The target is an N-acetyltransferase from Hyphomicrobiales.

Target sequence: MNITHEEQPAGGRYIVDIDGHVAEMTYTRKSPELISIDHTGVPDALRGKGIAQALAEFAVKQARSGGWKIIPRCSFFQAQVERHPDWQDIVSR

Starting nanobody, numbered sequentially along the chain: QLQLVESGGGLVQAGGSMRLSCAASRNTGLALMGWHRQAPGKQRELVAKIWSELTAYADSVKGRFTISRDNTKNTVYLQMNSLKVEDTAVYYCAALEAGSVESYWGQGTQVTVSS

Predicted structure:
């Protein structure tokens, strides 16, 4: 699964594009040590393929590599945090 | 693929100043750039990070060290003032490119602060 990235100084999004169908997870960067994940969107054509979970896992791996924490503002990511006790080290309220 | 080369280290007396440079082999775009250090027998620790114009510092260096970048030279700097013996370490430059989960690291430059 190829995850690509759009980056702006104040935030960005993680993207999965399959046959023109685009799933995304958007974030705001508040500092070099903090982001918020604001939205997760998976079009109906891509549902049931684990794409939103892959985007969340990618965001967590990035946070660990970069040493930042994540504020879970989107409901999907909030649910993933509850299901992953091993993510608590990179979660901020 | 991306190479980071640190320079500017050496021997300095306590209370002195030193500037480290990290030259990247290509444009890193909106990469998260940072300086880390490792003293003998200790774990590597964060010193400073820069993302675009935003900076963050370890508590032990706040007010004494300044991270900056010059995108025209693909270079990140660490200005170290009021140096203390406990700042003695190998200093490493790191880059996490946008959309990557793996950081690139330099080979390090030694900073030795004598009393």
């Amino acid at each position: 699964m190829n995850i690509t990235h759009e980056e702006q100084p104040a935030g960005g999004r993680y993207i999965v594009d399959i046959d023109g169908h685009v799933a995304e997870m958007t974030y705001t960067r508040k500092s070099p040590e903090l982001i918020s994940i604001d939205h997760t969107g998976v079009p109906d054509a891509l549902r049931g393929k684990g794409i939103a979970q892959a985007l969340a896992e990618f965001a967590v791996k990035q946070a660990r590599s970069g040493g930042w924490k994540i504020i879970p503002r989107c409901s999907f990511f909030q649910a993933q945090v509850e299901r992953h006790p091993d993510w608590q080290d990179i979660v901020s309220r | 693929q991306l190479q980071l080369v640190e320079s500017g280290g050496g021997l300095v007396q306590a209370g002195g100043s030193m500037r480290l440079s990290c030259a990247a082999s290509r444009n890193t775009g909106l990469a998260l750039m940072g300086w880390h250090r490792q003293a003998p027998g200790k774990q590597r620790e964060l010193v400073a990070k820069i993302w675009s114009e935003l900076t963050a510092y370890a508590d032990s260096v706040k007010g004494r060290f300044t991270i900056s970048r010059d995108n025209t030279k693909n270079t990140v700097y660490l200005q170290m003032n009021s140096l203390k013996v406990e700042d003695t370490a190998v200093y490493y430059c790191a880059a996490l490119e946008a959309g990557s989960v793996e950081s690139y690291w330099g080979q390090g430059t030694q900073v030795t602060v004598s009393s």

All structures and binding outcomes described here are computed predictions rather than measurements.

## Trial 1: Val101Gly

Val101Gly, in CDR3, greatly reduces predicted binding relative to the starting nanobody, which remains the working design. Val101 rests against the target's helical residues Phe58, Lys61 and Gln62 and makes a backbone hydrogen bond to target Ser65. The variant cannot be placed reliably, probably because glycine removes the packing side chain and loosens the loop.

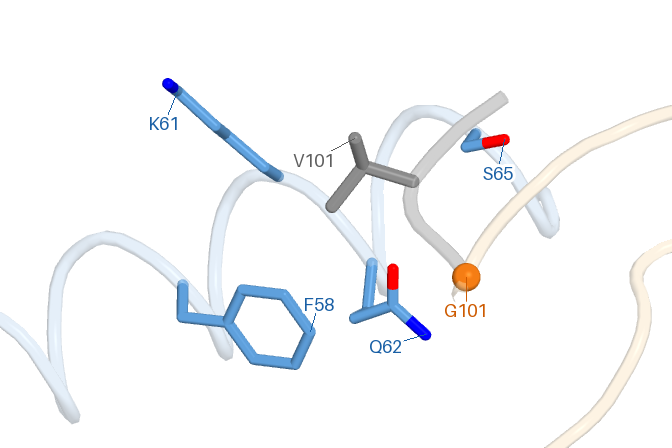
Val101Gly beside target Phe58, Lys61, Gln62 and Ser65, with the old residue in gray, the new in orange and the target's in blue. These views use one predicted model apiece and draw its polar contacts as dashes; the description keeps to bonds found in a majority of the models.

## Trial 2: Ala56Tyr + Val101Tyr

Ala56Tyr + Val101Tyr ranks far worse than the working design. Ala56, in CDR2, lies against target Pro32 and Glu33, while Val101 meets the helix. With tyrosine at both, the binding mode is uncertain. Either ring may crowd its site, but their effects cannot be separated.

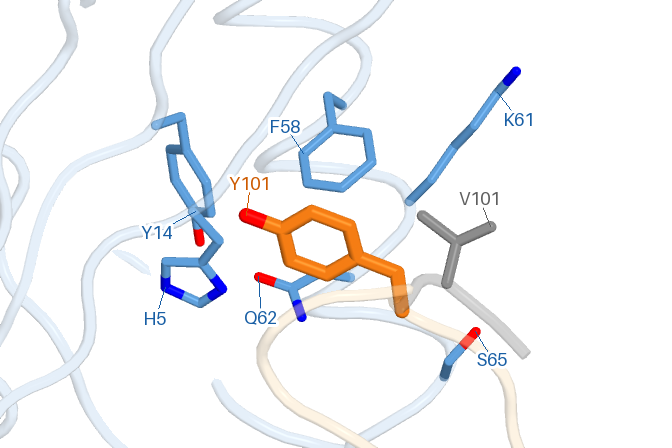
Val101Tyr, overlaid on the earlier pose, near target Phe58, Lys61 and Gln62.

## Trial 3: Val101Ser

Val101Ser is predicted to be harmful. No reliable complex emerges, and serine probably offers too little nonpolar surface to replace valine against target Phe58 and the aliphatic part of Lys61.

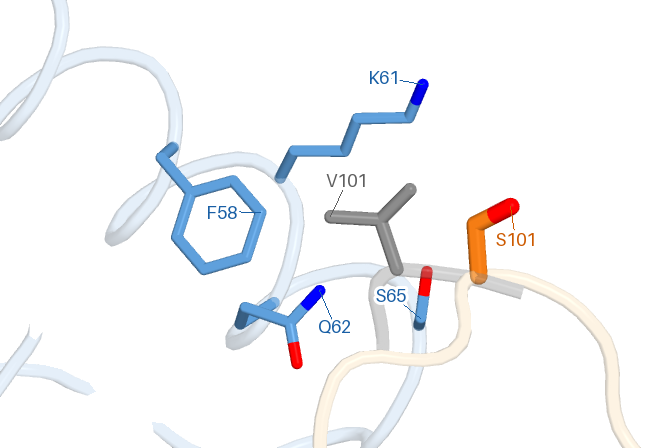
Val101Ser with target Phe58, Lys61, Gln62 and Ser65.

## Trial 4: Leu32Asn

With Leu32Asn, in CDR1, predicted binding is sharply reduced. The binder's leucine contacts target Pro32, Gly66 and Trp68, whereas the variant has no dependable pose. Asparagine is similar in size, suggesting that its polar amide suits this largely nonpolar patch poorly.

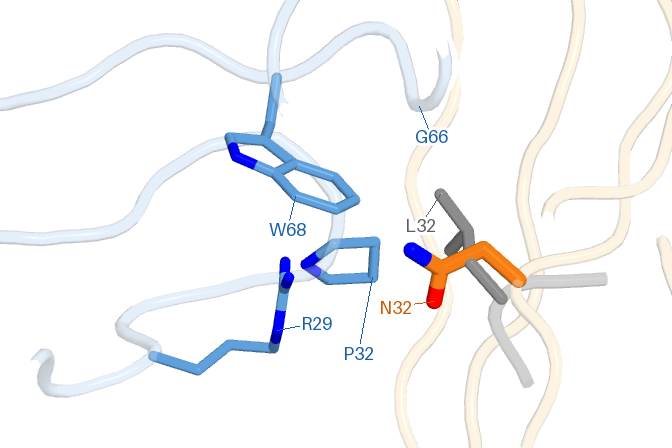
Leu32Asn near target Arg29, Pro32, Gly66 and Trp68.

## Trial 5: Leu32Trp

Leu32Trp ranks far lower than the working design. Tryptophan keeps a hydrophobic group at the position facing target Pro32 and Trp68, yet the binder's placement becomes uncertain. Size therefore appears to matter here as well as polarity.

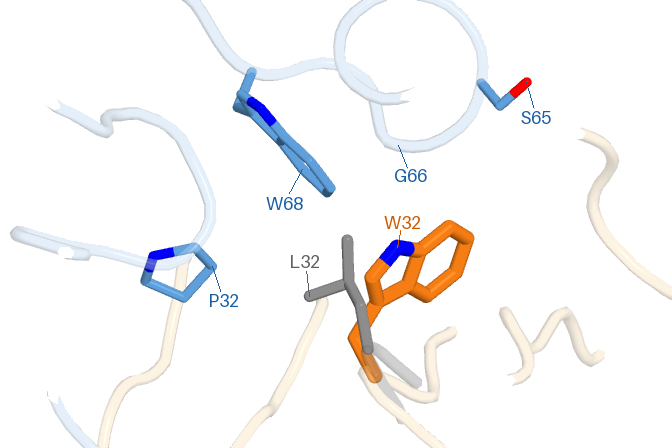
Leu32Trp, overlaid on the earlier pose, with target Pro32, Gly66 and Trp68.

## Trial 6: Gly99Ala

Gly99Ala, in CDR3, improves predicted binding and enters the working design. The glycine makes a backbone hydrogen bond to target His5, while alanine only grazes His5 and Phe58. Elsewhere, binder Trp51 exchanges packing on target Glu7 for Ile35 and Trp68, binder Leu54 reaches target Arg29, and binder Val101 loses contact with target Gln62. The methyl group may act indirectly, restricting the loop and adjusting how the nanobody sits.

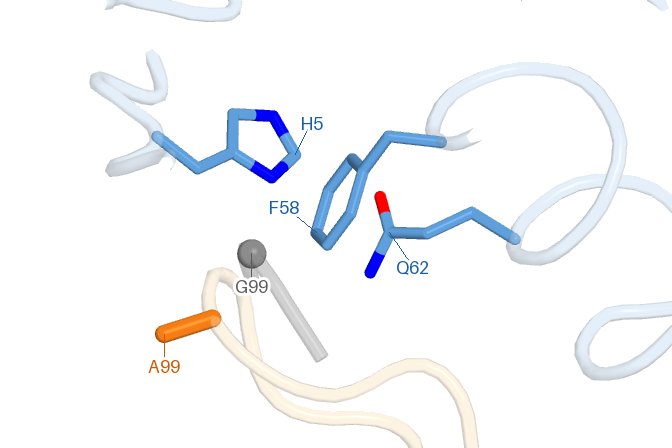
Gly99Ala beside target His5, Phe58 and Gln62.

## Trial 7: Leu30Phe + Ala98Glu

Leu30Phe + Ala98Glu is predicted to be very harmful. Leu30, in CDR1, lies along target Glu7, Gln8 and Pro9. Ala98, in CDR3, touches target His5 and Glu7 and forms backbone hydrogen bonds to His5 and Gln62. The variant has no trustworthy bound model. Repulsion between the new glutamate and target Glu7 is plausible, although the phenylalanine may also contribute.

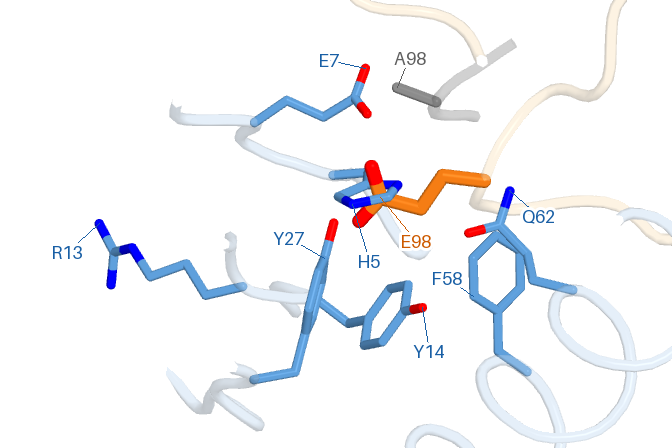
Ala98Glu, overlaid on the earlier pose, near target His5, Glu7 and Gln62.

## Trial 8: Ala98Pro

Ala98Pro ranks far worse than the working design. The pose is too uncertain to show what becomes of alanine's contacts with target His5, Glu7 and Gln62. Proline restricts the backbone and removes its amide hydrogen, which may be unfavorable in this sequence.

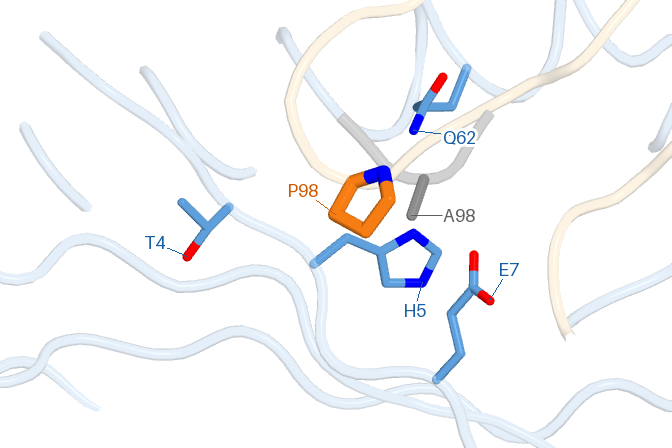
Ala98Pro with target Thr4, His5, Glu7 and Gln62.

## Trial 9: Trp51Glu

Trp51Glu, in CDR2, strongly reduces predicted binding. The tryptophan spans target Tyr27, Arg29, Pro32, Ile35 and Trp68, and its replacement leaves no well-defined complex. A smaller, charged side chain probably cannot cover this surface and is costly to bury.

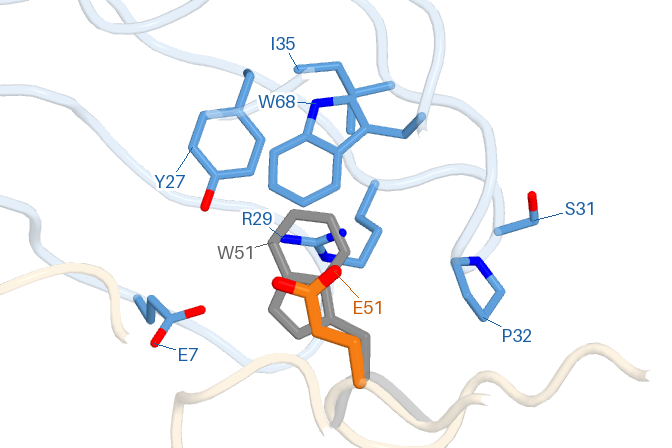
Trp51Glu, overlaid on the earlier pose, among target Tyr27, Arg29, Pro32, Ile35 and Trp68.

## Trial 10: Leu30Tyr + Ala98Pro

Leu30Tyr + Ala98Pro ranks higher, and both mutations join the working design. Tyr30 keeps leucine's contacts with target Glu7, Gln8 and Pro9. Pro98 keeps alanine's packing against target His5 and Glu7 and its backbone hydrogen bonds to His5 and Gln62. Because Ala98Pro alone ranks far worse, tyrosine appears to be what makes proline acceptable, though these unchanged contacts do not explain how. Its effect without proline is untested.

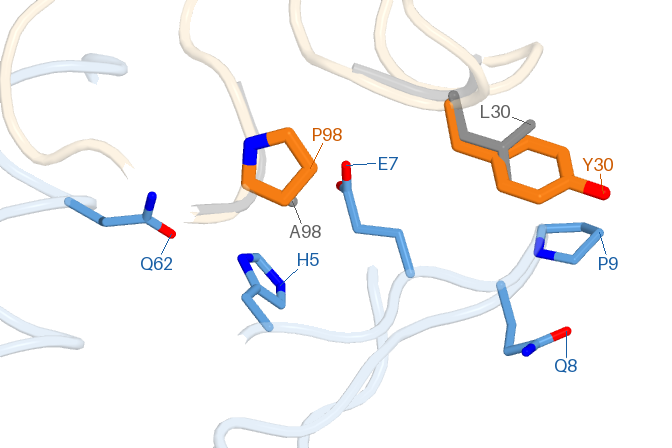
Leu30Tyr + Ala98Pro with target His5, Glu7, Gln8, Pro9 and Gln62.

## Trial 11: Val101Thr

Val101Thr is predicted to be helpful and is carried forward. Threonine retains valine's contacts with target Phe58 and Lys61 and the backbone hydrogen bond to Ser65, and adds packing against Gln62. Binder Ala99 now meets target Thr4, while binder Tyr30 leaves target Gln8 and Pro9 and binder Trp51 loses a hydrogen bond to target Glu7. Threonine has valine's branched shape, and its hydroxyl may suit this partly polar helix face.

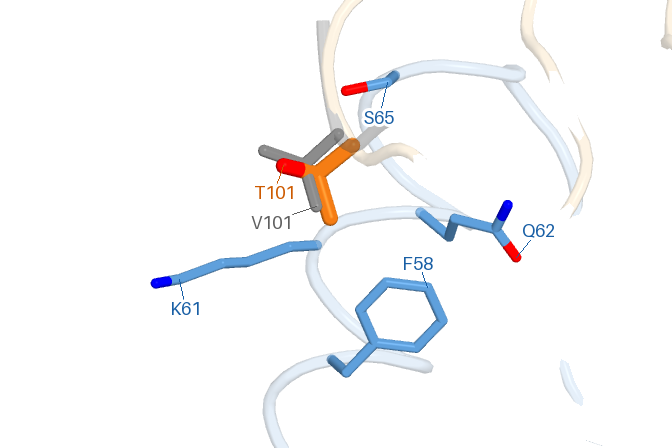
Val101Thr against target Phe58, Lys61, Gln62 and Ser65.

## Trial 12: Leu54Ile

Leu54Ile, in CDR2, ranks far lower than the working design. Isoleucine still touches target Ser31 and Pro32 but lacks leucine's contact with Arg29. Binder Trp51 loses target Pro32 and Ile35, and binder Lys49 loses target Glu33. New contacts link binder Leu32, Trp51 and Pro98 to target Pro32, Ala10 and Tyr14, respectively, but apparently do not compensate. Branching closer to the backbone may shift how CDR2 sits.

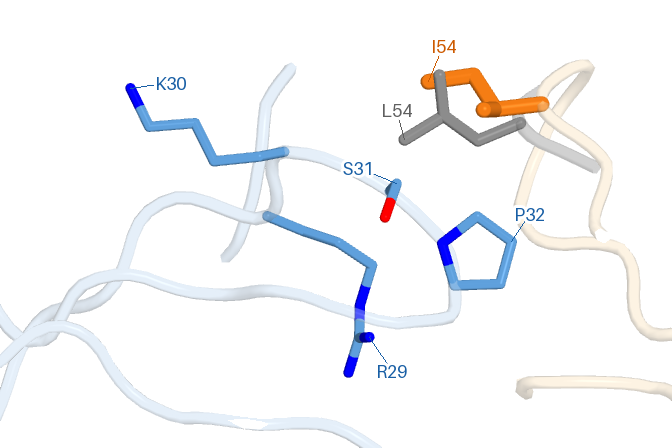
Leu54Ile beside target Arg29, Lys30, Ser31 and Pro32.

## Trial 13: Trp51Arg

With Trp51Arg, predicted binding is greatly reduced. No convincing arrangement replaces the tryptophan's broad packing. Arginine is long but lacks the aromatic face, and its positive charge may be unfavorable near target Arg29.

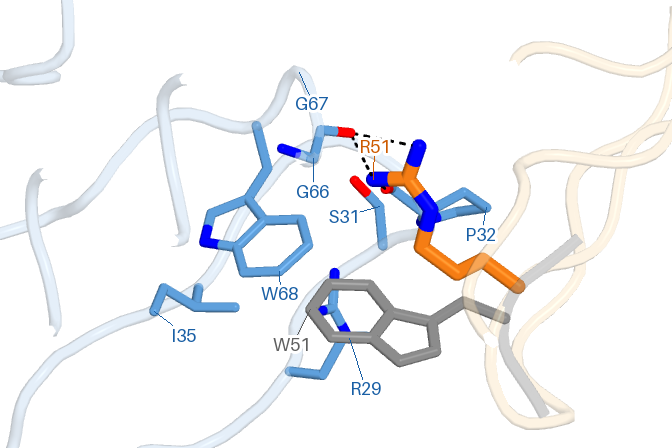
Trp51Arg near target Arg29, Pro32, Ile35 and Trp68.

## Trial 14: Tyr30His + Thr55Trp

Tyr30His + Thr55Trp ranks much worse. In the working design, Tyr30 rests on target Glu7, and Thr55, in CDR2, only brushes target Pro32. The variant's position on the target is unresolved, and either the loss of tyrosine or the added bulk in CDR2 could be responsible.

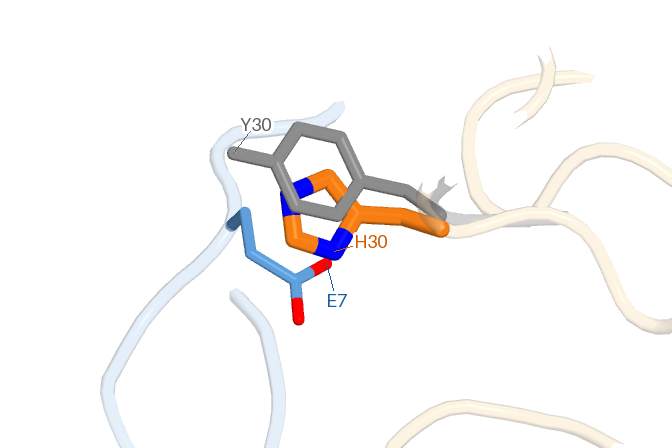
Tyr30His, overlaid on the earlier pose, beside target Glu7.

## Trial 15: Tyr30Leu + Thr101Arg

Tyr30Leu + Thr101Arg is predicted to be strongly harmful. It replaces the side chains facing target Glu7 and the Phe58 helix, and gives no reliable pose. Leu30 with Pro98 repeats the unfavorable pairing of trial 8, and arginine brings bulk and like charge near target Lys61, so both mutations are suspect.

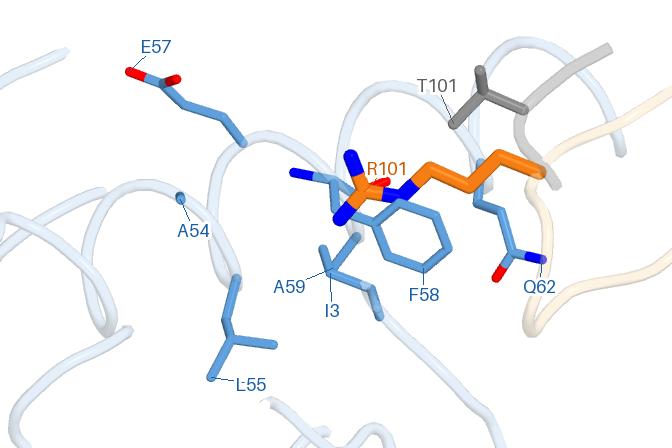
Thr101Arg, overlaid on the earlier pose, near target Ile3, Glu57, Phe58 and Gln62.

## Trial 16: Trp51Gln

Trp51Gln ranks far lower than the working design. The modelled complex is uncertain even with this neutral replacement, suggesting that losing the ring against target Tyr27, Ile35 and Trp68 is costly regardless of charge.

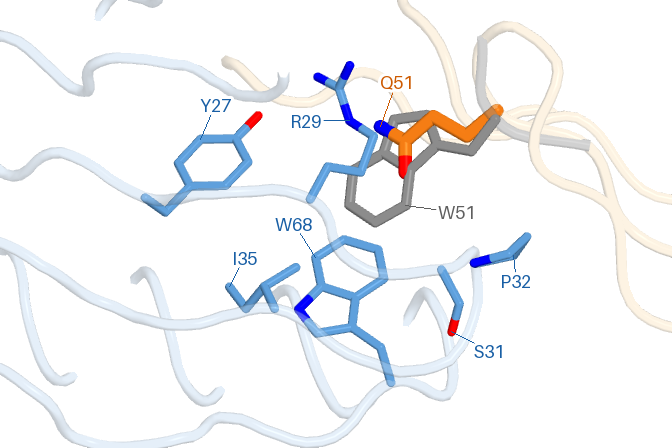
Trp51Gln, overlaid on the earlier pose, among target Tyr27, Arg29, Pro32, Ile35 and Trp68.

## Trial 17: Trp51Tyr

Trp51Tyr reduces predicted binding. Tyrosine stays against target Arg29 and forms a hydrogen bond to Glu7, but gives up Tyr27, Pro32, Ile35 and Trp68. Binder Leu32 gains target Pro32, while binder Leu54 loses target Arg29. The penalty is milder than for the other replacements here, consistent with a smaller aromatic ring doing part of tryptophan's job.

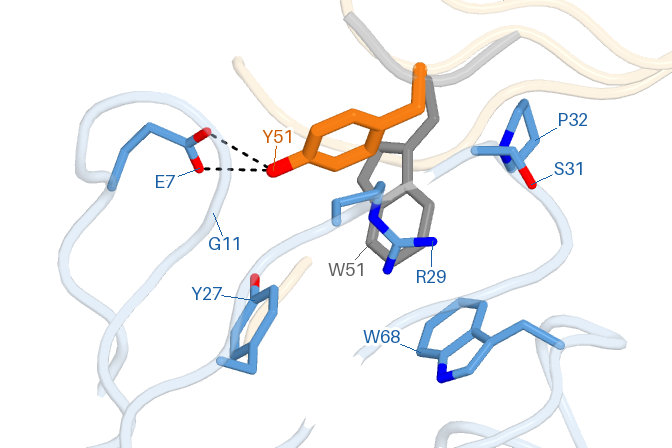
Trp51Tyr with target Glu7, Tyr27, Arg29, Pro32 and Trp68.

## Trial 18: Pro98Phe

Pro98Phe ranks far worse. In the working design, the proline contacts target His5 and makes a backbone hydrogen bond to Gln62. Phenylalanine spreads across target Thr4, His5 and Glu7 but lacks that bond. Binder Ala99 loses target Thr4, and binder Tyr30 regains target Gln8 and Pro9. Loop geometry appears to matter more here than added packing.

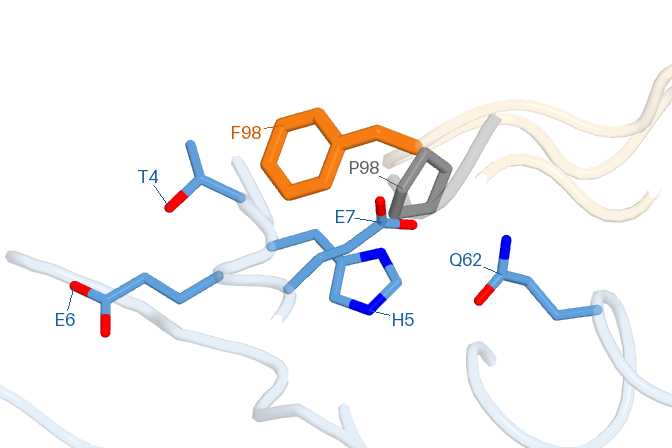
Pro98Phe beside target Thr4, His5, Glu7 and Gln62.

## Trial 19: Thr55Met

Thr55Met leaves predicted binding essentially unchanged and is not carried forward. Both side chains only skim target Pro32, and the loss of binder Ala99's contact with target Thr4 has little apparent cost. The position seems peripheral enough to accept a flexible replacement.

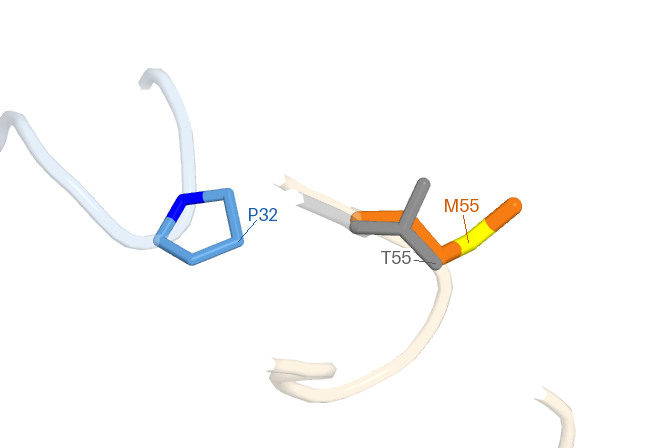
Thr55Met next to target Pro32.

## Final design and target preferences

The best design carries Leu30Tyr + Ala98Pro + Gly99Ala + Val101Thr and ranks far better than the starting nanobody in predicted binding.

Final sequence: QLQLVESGGGLVQAGGSMRLSCAASRNTGYALMGWHRQAPGKQRELVAKIWSELTAYADSVKGRFTISRDNTKNTVYLQMNSLKVEDTAVYYCAALEPASTESYWGQGTQVTVSS

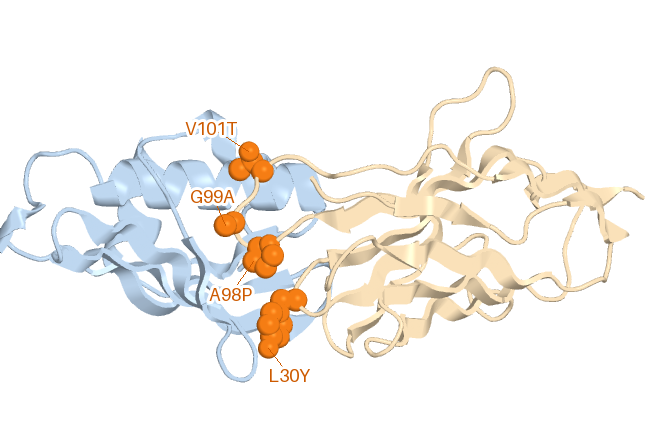
The final complex, with the target in pale blue, the binder in pale orange and side chains that differ from the start as orange spheres.

The predictions favor a closely fitted hydrophobic group around the target's Arg29, Pro32 and Trp68. On the binder, this means the broad ring of Trp51, the medium-sized Leu32, and leucine rather than isoleucine at position 54. Binder Lys49 forms hydrogen bonds to the target backbone at Pro32, Gly66 and Gly67, and binder Ala56 and Leu96 add packing, although none of these is varied alone.

In CDR3, the predictions favor compact side chains and backbone hydrogen bonds to target Gln62 and Ser65. Alanine is preferred to glycine at binder position 99, and position 101 suits a small branched residue, with threonine ahead of valine. Pro98 is favored only alongside Tyr30 among the variants tried, so the two are best kept together.

The predictions argue against replacing binder Trp51, especially with a nonaromatic residue, against a polar or oversized residue at 32, against glycine or serine at 101, and against a large ring at 98. Bulky residues at 56 or 101, tryptophan at 55 and a negative charge at 98 are also doubtful, though that evidence comes only from paired mutations.